Designing a minibinder against an OLD protein-like TOPRIM domain

The target comes from an Actinomycetes OLD protein-like TOPRIM domain-containing protein: MTDDGDARALILVEGISDRIALRTTAAARGRDLDADRVRIEPIGGAHAIGRYLRDLGPAAARLRVVGLCDRQEQWTFRAHLPADRYFVCDRDLEEELIRAVGVACVEELFAAERDLDRFHLFRSQPAWRGRPIEAQMHRFVRSSSRRNLRYAHLLAAAAARRDTRPGPLAALLDAV

The starting binder has 66 residues: DDESDSDASEFEQRLIELILELLRRSGSRNRSVEEEVELILDFIDNFDDFDGLEELLEALRARSRR

Backbone model:
Amino acid sequence: MTDDGDARALILVEGISDRIALRTTAAARGRDLDADRVRIEPIGGAHAIGRYLRDLGPAAARLRVVGLCDRQEQWTFRAHLPADRYFVCDRDLEEELIRAVGVACVEELFAAERDLDRFHLFRSQPAWRGRPIEAQMHRFVRSSSRRNLRYAHLLAAAAARRDTRPGPLAALLDAV
Amino acid sequence: DDESDSDASEFEQRLIELILELLRRSGSRNRSVEEEVELILDFIDNFDDFDGLEELLEALRARSRR
Repeated sequence: MTDDGDARALILVEGISDRIALRTTAAARGRDLDADRVRIEPIGGAHAIGRYLRDLGPAAARLRVVGLCDRQEQWTFRAHLPADRYFVCDRDLEEELIRAVGVACVEELFAAERDLDRFHLFRSQPAWRGRPIEAQMHRFVRSSSRRNLRYAHLLAAAAARRDTRPGPLAALLDAV
Repeated sequence: DDESDSDASEFEQRLIELILELLRRSGSRNRSVEEEVELILDFIDNFDDFDGLEELLEALRARSRR
């Protein structure tokens, strides 16, 4: 038995939305991350991984450390983690989730959250008119911290109910 | 709009620090993801600038030692 309060595995993510999506996906699988002594640590961006690992020091050798990053940050994670210890969302978490649940499901979630009228107003702007609806939804869910966190949960839960969870999230959870 | 982006990024970083401290102080390993989301969203809804965030972080650290 390891020390009380000691983690066995550490999942490094860029932000809080990543943590929420992973917790939601794990819960839907019946996985109790706390019982497995798995912690998810948002580090505040891919650029912070090197500092985070240095601050962890010798304790890092006792932990199974994995990471989740966006496509554009994969080379930063690669510089600090082995190839089988980081997982990549393409192009990012929100795009993976929107793709997993599909447009109709996203619209239903917007309606349930009283965001559908706001989304239609947003998508009618000249800069966004005519773009694929998935791109419009992707920008909309990222347009504030509140939406970003709320929809990370709602989209991950919807993906789980549809059994369409993004491959990187599933693979990461299998690795810890 | 570099200044706006810089302020937003700094605010996001402080918000992450606050949320991590909040989650540590809650101490519950049994907190559901739904409860965590609601806790975080409640904090986000009550913040509108750096000064409020910094004051809350200082208050949390001073009141509960770890």

The target site combines exposed hydrophobic residues (Ile16, Ile20, Leu149) with arginines (Arg19, Arg23, Arg146, Arg150), Ser145 and His153, all on helices. Strand residues Arg39, Glu41 and Pro42 lie nearby. The binder meets this surface with two helices and their connecting loop.

All structures and changes in binding described here come from computation, not experiment. Each round edits the parent, the best binder so far. Residues belong to the binder unless marked as the target's.

Round 1. The second helix receives arginine in place of Glu36 and lysine in place of Leu41. Glu36 forms salt bridges with target Arg19 and Arg23, while Leu41 rests against target Arg146, Leu149 and Arg150. The pair is predicted to reduce affinity sharply compared with the parent. No reliable pose emerges, probably because both new positive charges face arginines.

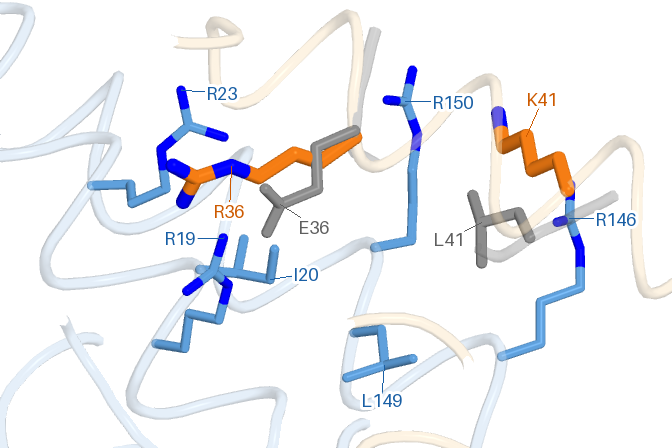
Arg36 and Lys41 (orange) are overlaid on the parent's side chains (gray), near target Arg19, Arg23, Arg146 and Arg150 (blue). Dashes in these pictures mark polar contacts in a single prediction; the text goes by what most predictions agree on, which may be fewer bonds.

Round 2. The edits are aspartate in place of Leu23, which has no lasting target contact, and tryptophan in place of the salt-bridging Glu36. This binder is expected to bind far worse, and its position on the target is uncertain. Tryptophan cannot replace the lost charge pairing, although the aspartate may also disturb the first helix.

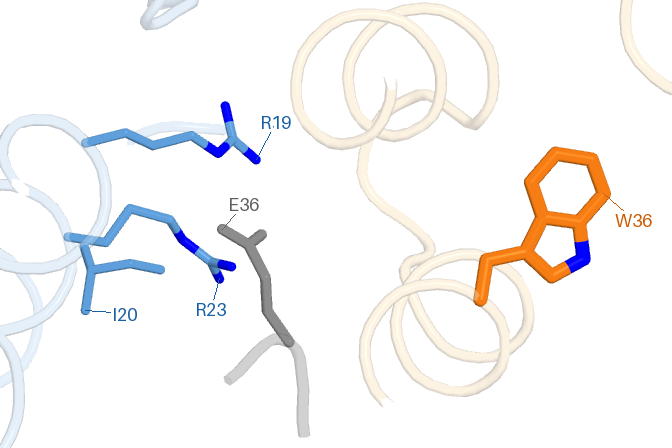
Trp36 is overlaid on the parent's pose beside target Arg19, Ile20 and Arg23.

Round 3. Leucine goes in place of Val33, which touches target Arg23 and Thr24, and serine in place of Val37, which touches target Ile20 and His153. Modelled binding drops steeply, leaving no dependable pose. Leucine may crowd its niche, or serine may be too polar to cover target Ile20.

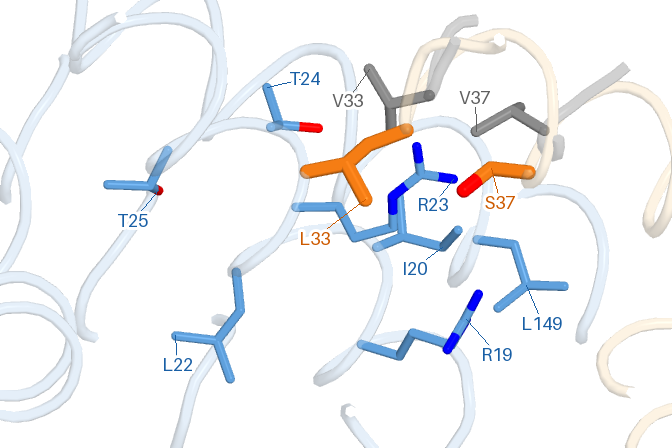
Leu33 and Ser37 are overlaid on the parent's pose near target Ile20, Arg23 and Thr24.

Round 4. Arginine goes in place of both Glu12 and Glu36, with alanine in place of Val37. Glu12 hydrogen-bonds to target Ser145, and the other two meet target Ile20. With these edits, affinity is expected to fall greatly. No pose is well defined; charge reversal beside target Arg19 and Arg23 is a likely contributor, as is reduced hydrophobic cover.

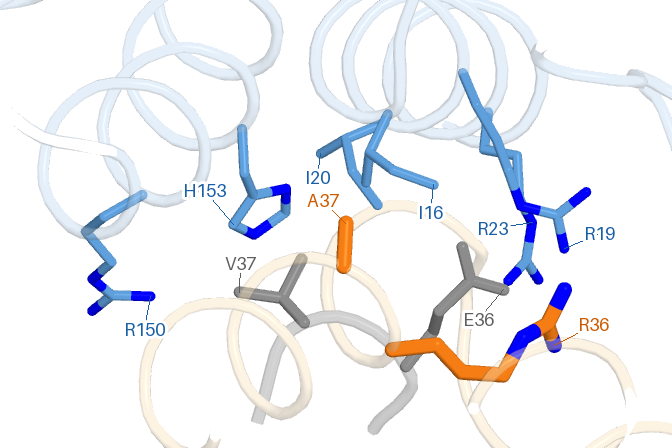
Arg36 and Ala37 are overlaid on the parent's pose near target Arg19, Ile20, Arg23 and His153.

Round 5. This variant has threonine in place of Ile16, asparagine in place of Arg31 and aspartate in place of Ile44. The old residues respectively touch target Ile16, make a backbone hydrogen bond to target Arg23 and graze target Leu149. Predicted binding deteriorates badly, with no trustworthy pose. Making two hydrophobic positions more polar may be the cause.

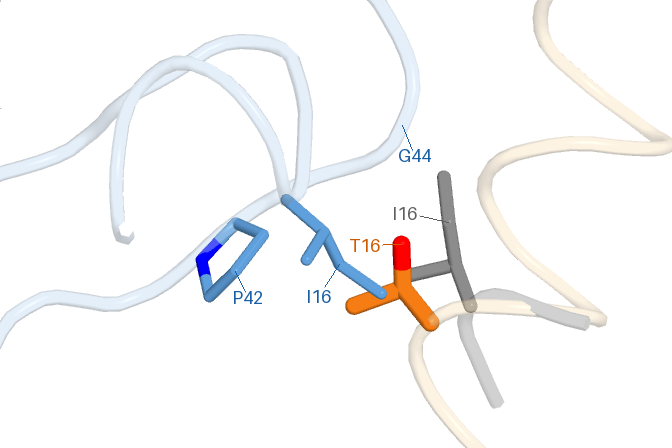
Threonine in place of binder Ile16 is shown with target Ile16, Pro42 and Gly44.

Round 6. Tyrosine goes in place of Glu36, the partner of target Arg19 and Arg23, and glutamine in place of Glu38, the partner of target Arg150. The edits are predicted to reduce affinity greatly. The binder finds no clear placement, plausibly because it loses two negative charges against a positive surface.

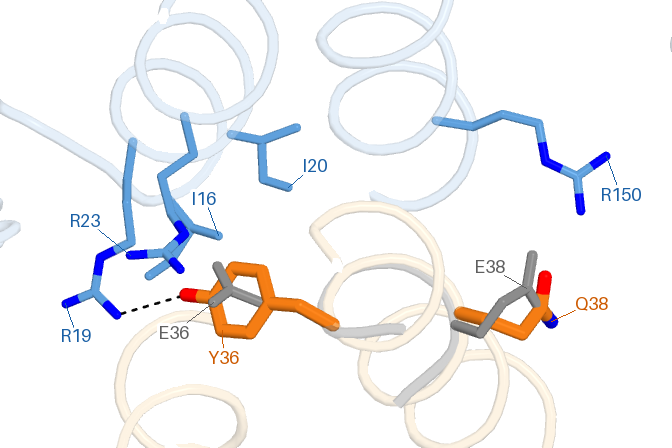
The new Tyr36 and Gln38 appear with target Arg19, Arg23 and Arg150.

Round 7. Arginine goes in place of Gln13, which brushes target Gly44 and His47, and glutamine in place of Ile40, which lightly contacts target Ile16, Ile20 and Leu149. The variant is expected to bind far worse and has no settled pose. Such faint contacts explain little, though burying a polar amide over the hydrophobic patch could be costly.

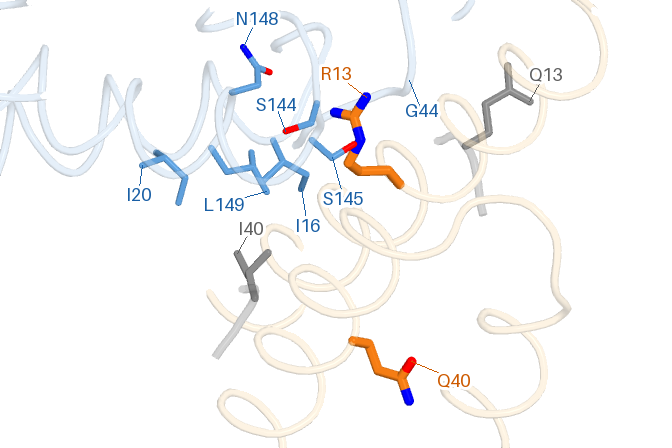
Arg13 and Gln40 are overlaid on the parent's pose near target Ile16, Ile20, Gly44 and Leu149.

Round 8. The edits are tyrosine in place of Glu17, arginine in place of Leu20 and threonine in place of Ser32. Glu17 has no regular partner, Leu20 lies against target Pro42, and Ser32 grazes target Arg23. Modelled binding rises, and this variant becomes the parent. Arg20 still lies against target Pro42, hydrogen-bonds to its backbone and forms a salt bridge with target Glu41. Tyr17 and Thr32 add no contacts. Val33 trades target Thr24 for target His153, which Val37 leaves as it joins Ile40 against target Leu149. Arginine's combination of a long nonpolar stem and a charged tip may explain the gain, but its effect is not isolated.

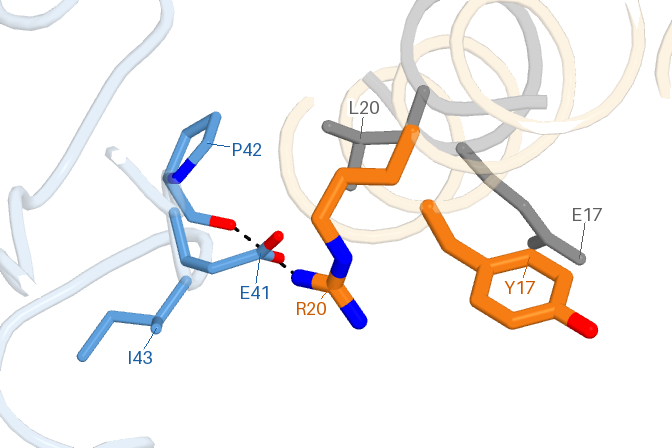
The new Arg20 and Tyr17 appear with target Glu41, Pro42 and Ile43.

Round 9. Histidine goes in place of Ile16, which now touches target Ile16, Pro42 and Gly44, and arginine in place of Gly27, which has no stable contact. Affinity is expected to rise, and both edits are carried forward. The pose shifts: His16 rests on target Ile16 and hydrogen-bonds to target Ser145, while Arg27 finds no lasting partner. Arg20 loses its two polar links but reaches target Ile16, Ile44 meets target Arg146, and Val37 takes target His153 back from Val33. Histidine may suit this border between nonpolar and polar surface, and replacing glycine may steady the helix.

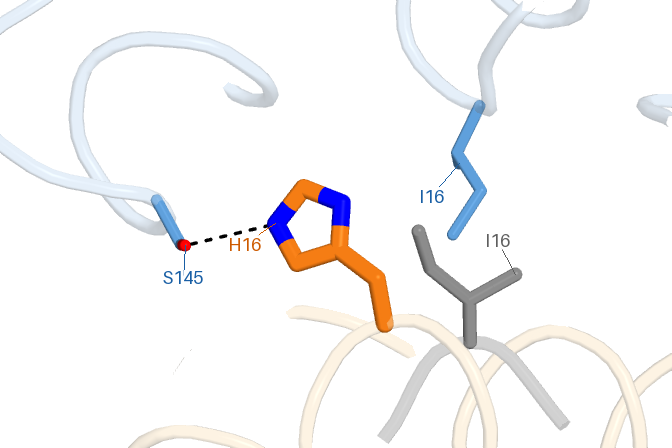
His16 appears with target Ile16 and Ser145, the old binder overlaid on the new pose.

Round 10. Phenylalanine goes in place of Arg20, alanine in place of Leu23 and valine in place of Ile40. Arg20 lies on target Ile16 and Pro42, Leu23 brushes target Arg19, and Ile40 skims the hydrophobic patch. Predicted binding deteriorates greatly, without a reliable pose. A rigid ring may fit poorly, or the two smaller side chains may loosen the binder's own packing.

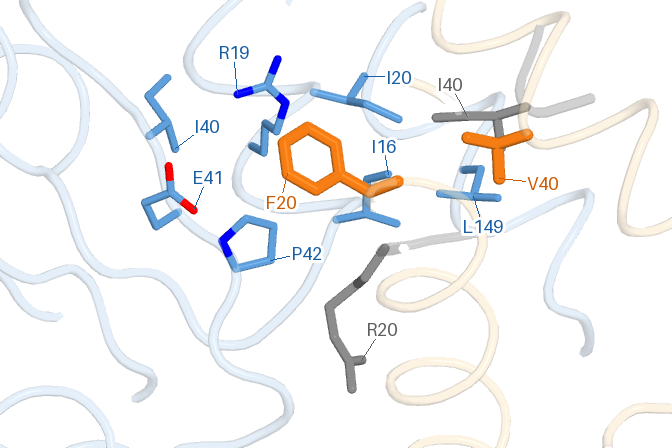
The new Phe20 and Val40 appear with target Ile16, Ile20, Pro42 and Leu149.

Round 11. The edits are proline in place of Asp7, asparagine in place of Leu41 and alanine in place of Ile44. Asp7 has no regular contact, Leu41 touches target Arg146 and Arg150, and Ile44 touches target Ser145 and Arg146. Together they are predicted to reduce affinity severely, and the pose is unresolved. The arginine stems probably lose nonpolar cover, and proline may also disrupt the first helix.

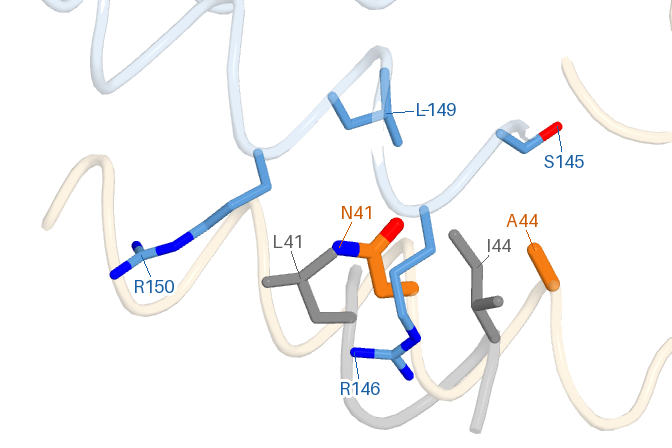
The new Asn41 and Ala44 appear with target Ser145, Arg146, Leu149 and Arg150.

Round 12. Arginine goes in place of Gln13, now without a steady partner, and phenylalanine in place of Leu41, which lies against target Arg146 and Arg150. The variant is expected to bind worse. Arg13 gains nothing, and Phe41 keeps both contacts, but Ile44 loses target Ser145 and Arg146. The larger ring may push its neighbour off the surface.

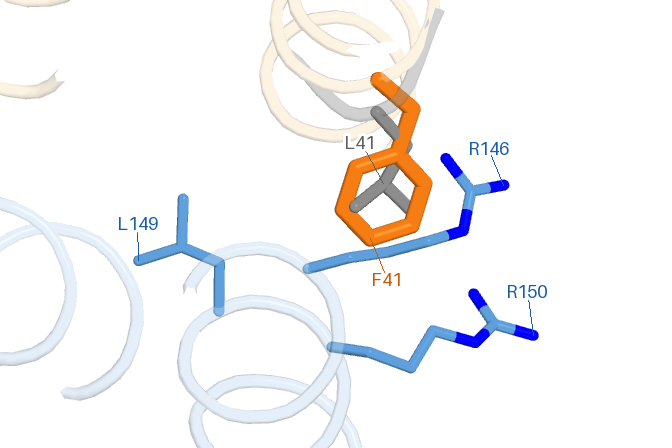
Phenylalanine in place of Leu41 is shown with target Arg146, Leu149 and Arg150.

Round 13. Alanine goes in place of the unengaged Asp7, and methionine in place of Ile44, which contacts target Ser145 and Arg146. Modelled binding drops. The pose shifts, and Met44 only grazes target Ser145. Gln13 gains target Ala48 and His16 gains target Pro42 and Ile43, but His16 loses its hydrogen bond, Arg20 leaves target Ile16 and Val37 leaves target His153. Branched isoleucine may seat the helix better than flexible methionine.

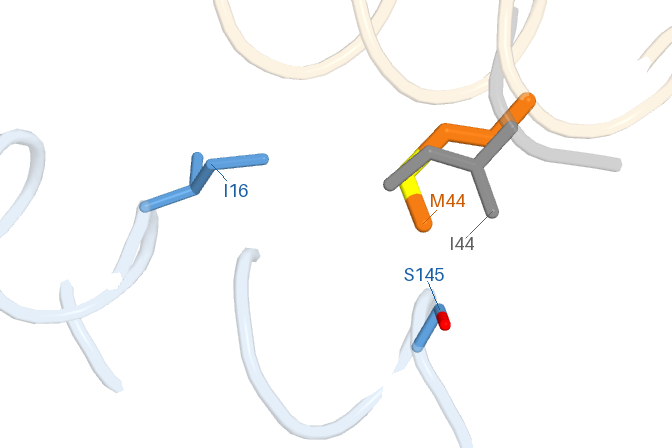
Met44 appears with target Ile16 and Ser145, the old binder overlaid on the new pose.

Round 14. Asparagine goes in place of Glu34, which rests on target His153, and glutamine in place of Asp45, which forms a salt bridge with target Arg146. Affinity is expected to fall steeply, and no convincing pose remains. As in round 6, removing two acids probably weakens attraction to this basic site.

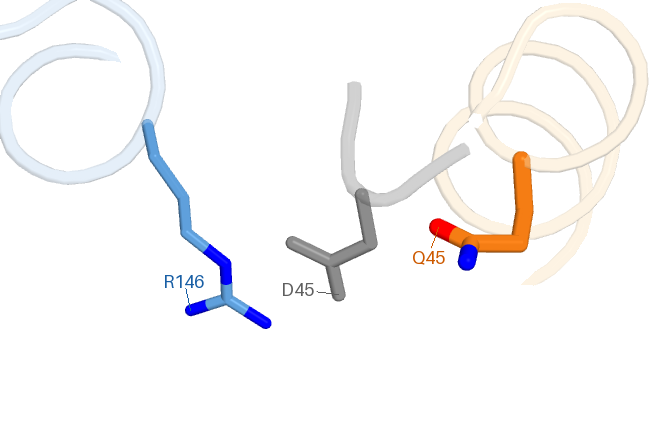
Gln45 is overlaid on the parent's pose beside target Arg146.

Round 15. Glycine goes in place of Ser28, which has no lasting contact, and leucine in place of Arg31, whose backbone hydrogen-bonds to target Arg23. Predicted binding improves, and the variant becomes the parent. Leu31 keeps the backbone bond, while Arg27 settles against target Arg39 and Asp45 against target Arg146. Neither edited residue adds a contact, so the benefit seems indirect. Glycine may ease the turn into the loop, or losing a positive charge may lessen repulsion.

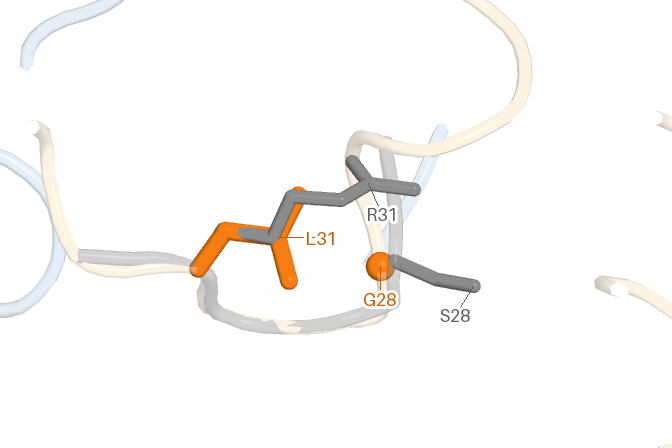
The new Leu31 and Gly28 are shown, with no target residue near enough to draw.

Round 16. Phenylalanine goes in place of Leu41, still against target Arg146 and Arg150, and leucine in place of Ser64, which has no regular partner. The pair is predicted to reduce affinity, so the parent stays. Phe41 touches both arginines and target Leu149, but Asp45 loses its packing against target Arg146. As in round 12, a neighbour loses contact, suggesting excess bulk, although phenylalanine is never tested alone.

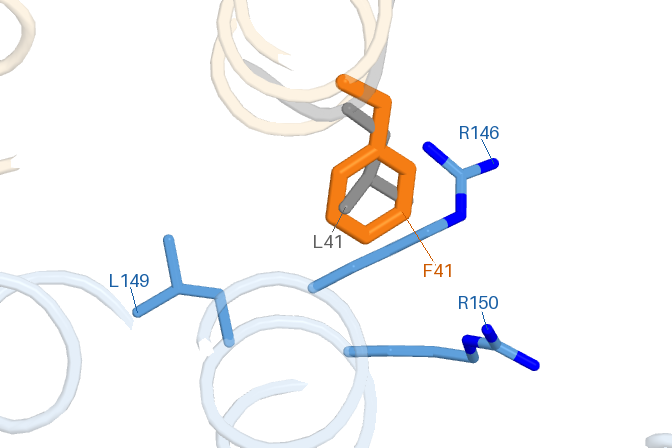
The new Phe41 appears with target Arg146, Leu149 and Arg150.

The best design combines the edits of rounds 8, 9 and 15 and is predicted to bind far better than the start: DDESDSDASEFEQRLHYLIRELLRRSRGRNLTVEEEVELILDFIDNFDDFDGLEELLEALRARSRR

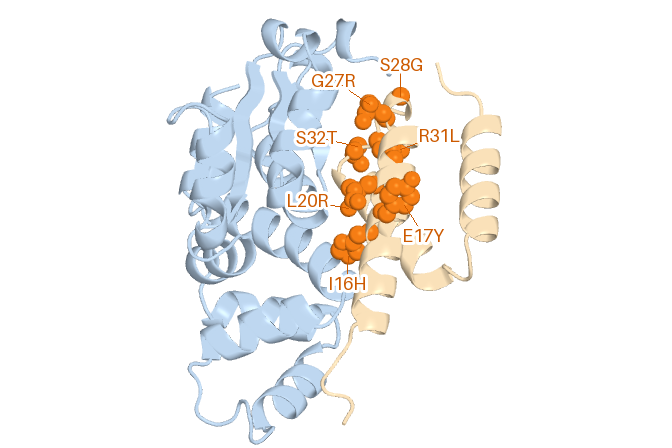
The final complex shows the target in pale blue and the binder in pale orange, with side chains changed from the start as orange spheres.

The predictions favor an acidic second helix with a compact hydrophobic face. Glu36 pairs with target Arg19 and Arg23, Asp45 pairs with target Arg146, and Glu34 rests on target His153. Val33 and Val37 cover the region around target Ile20 and Arg23, while Leu41 lies along target Arg146 and Arg150 with Ile44 beside it.

On the first helix, they favor side chains able both to pack and to make polar bonds: His16 at target Ile16 and Ser145, and Arg20 at target Pro42. In the final model, Arg27 pairs with target Glu41, despite the like charge of target Arg39 nearby. Position 31 bonds through its backbone and accepts leucine.

The predictions disfavor removing or reversing the second helix's negative charges, making its hydrophobic face polar, and placing phenylalanine at 41 or methionine at 44. Because every round combines edits, each preference for a single position remains an inference.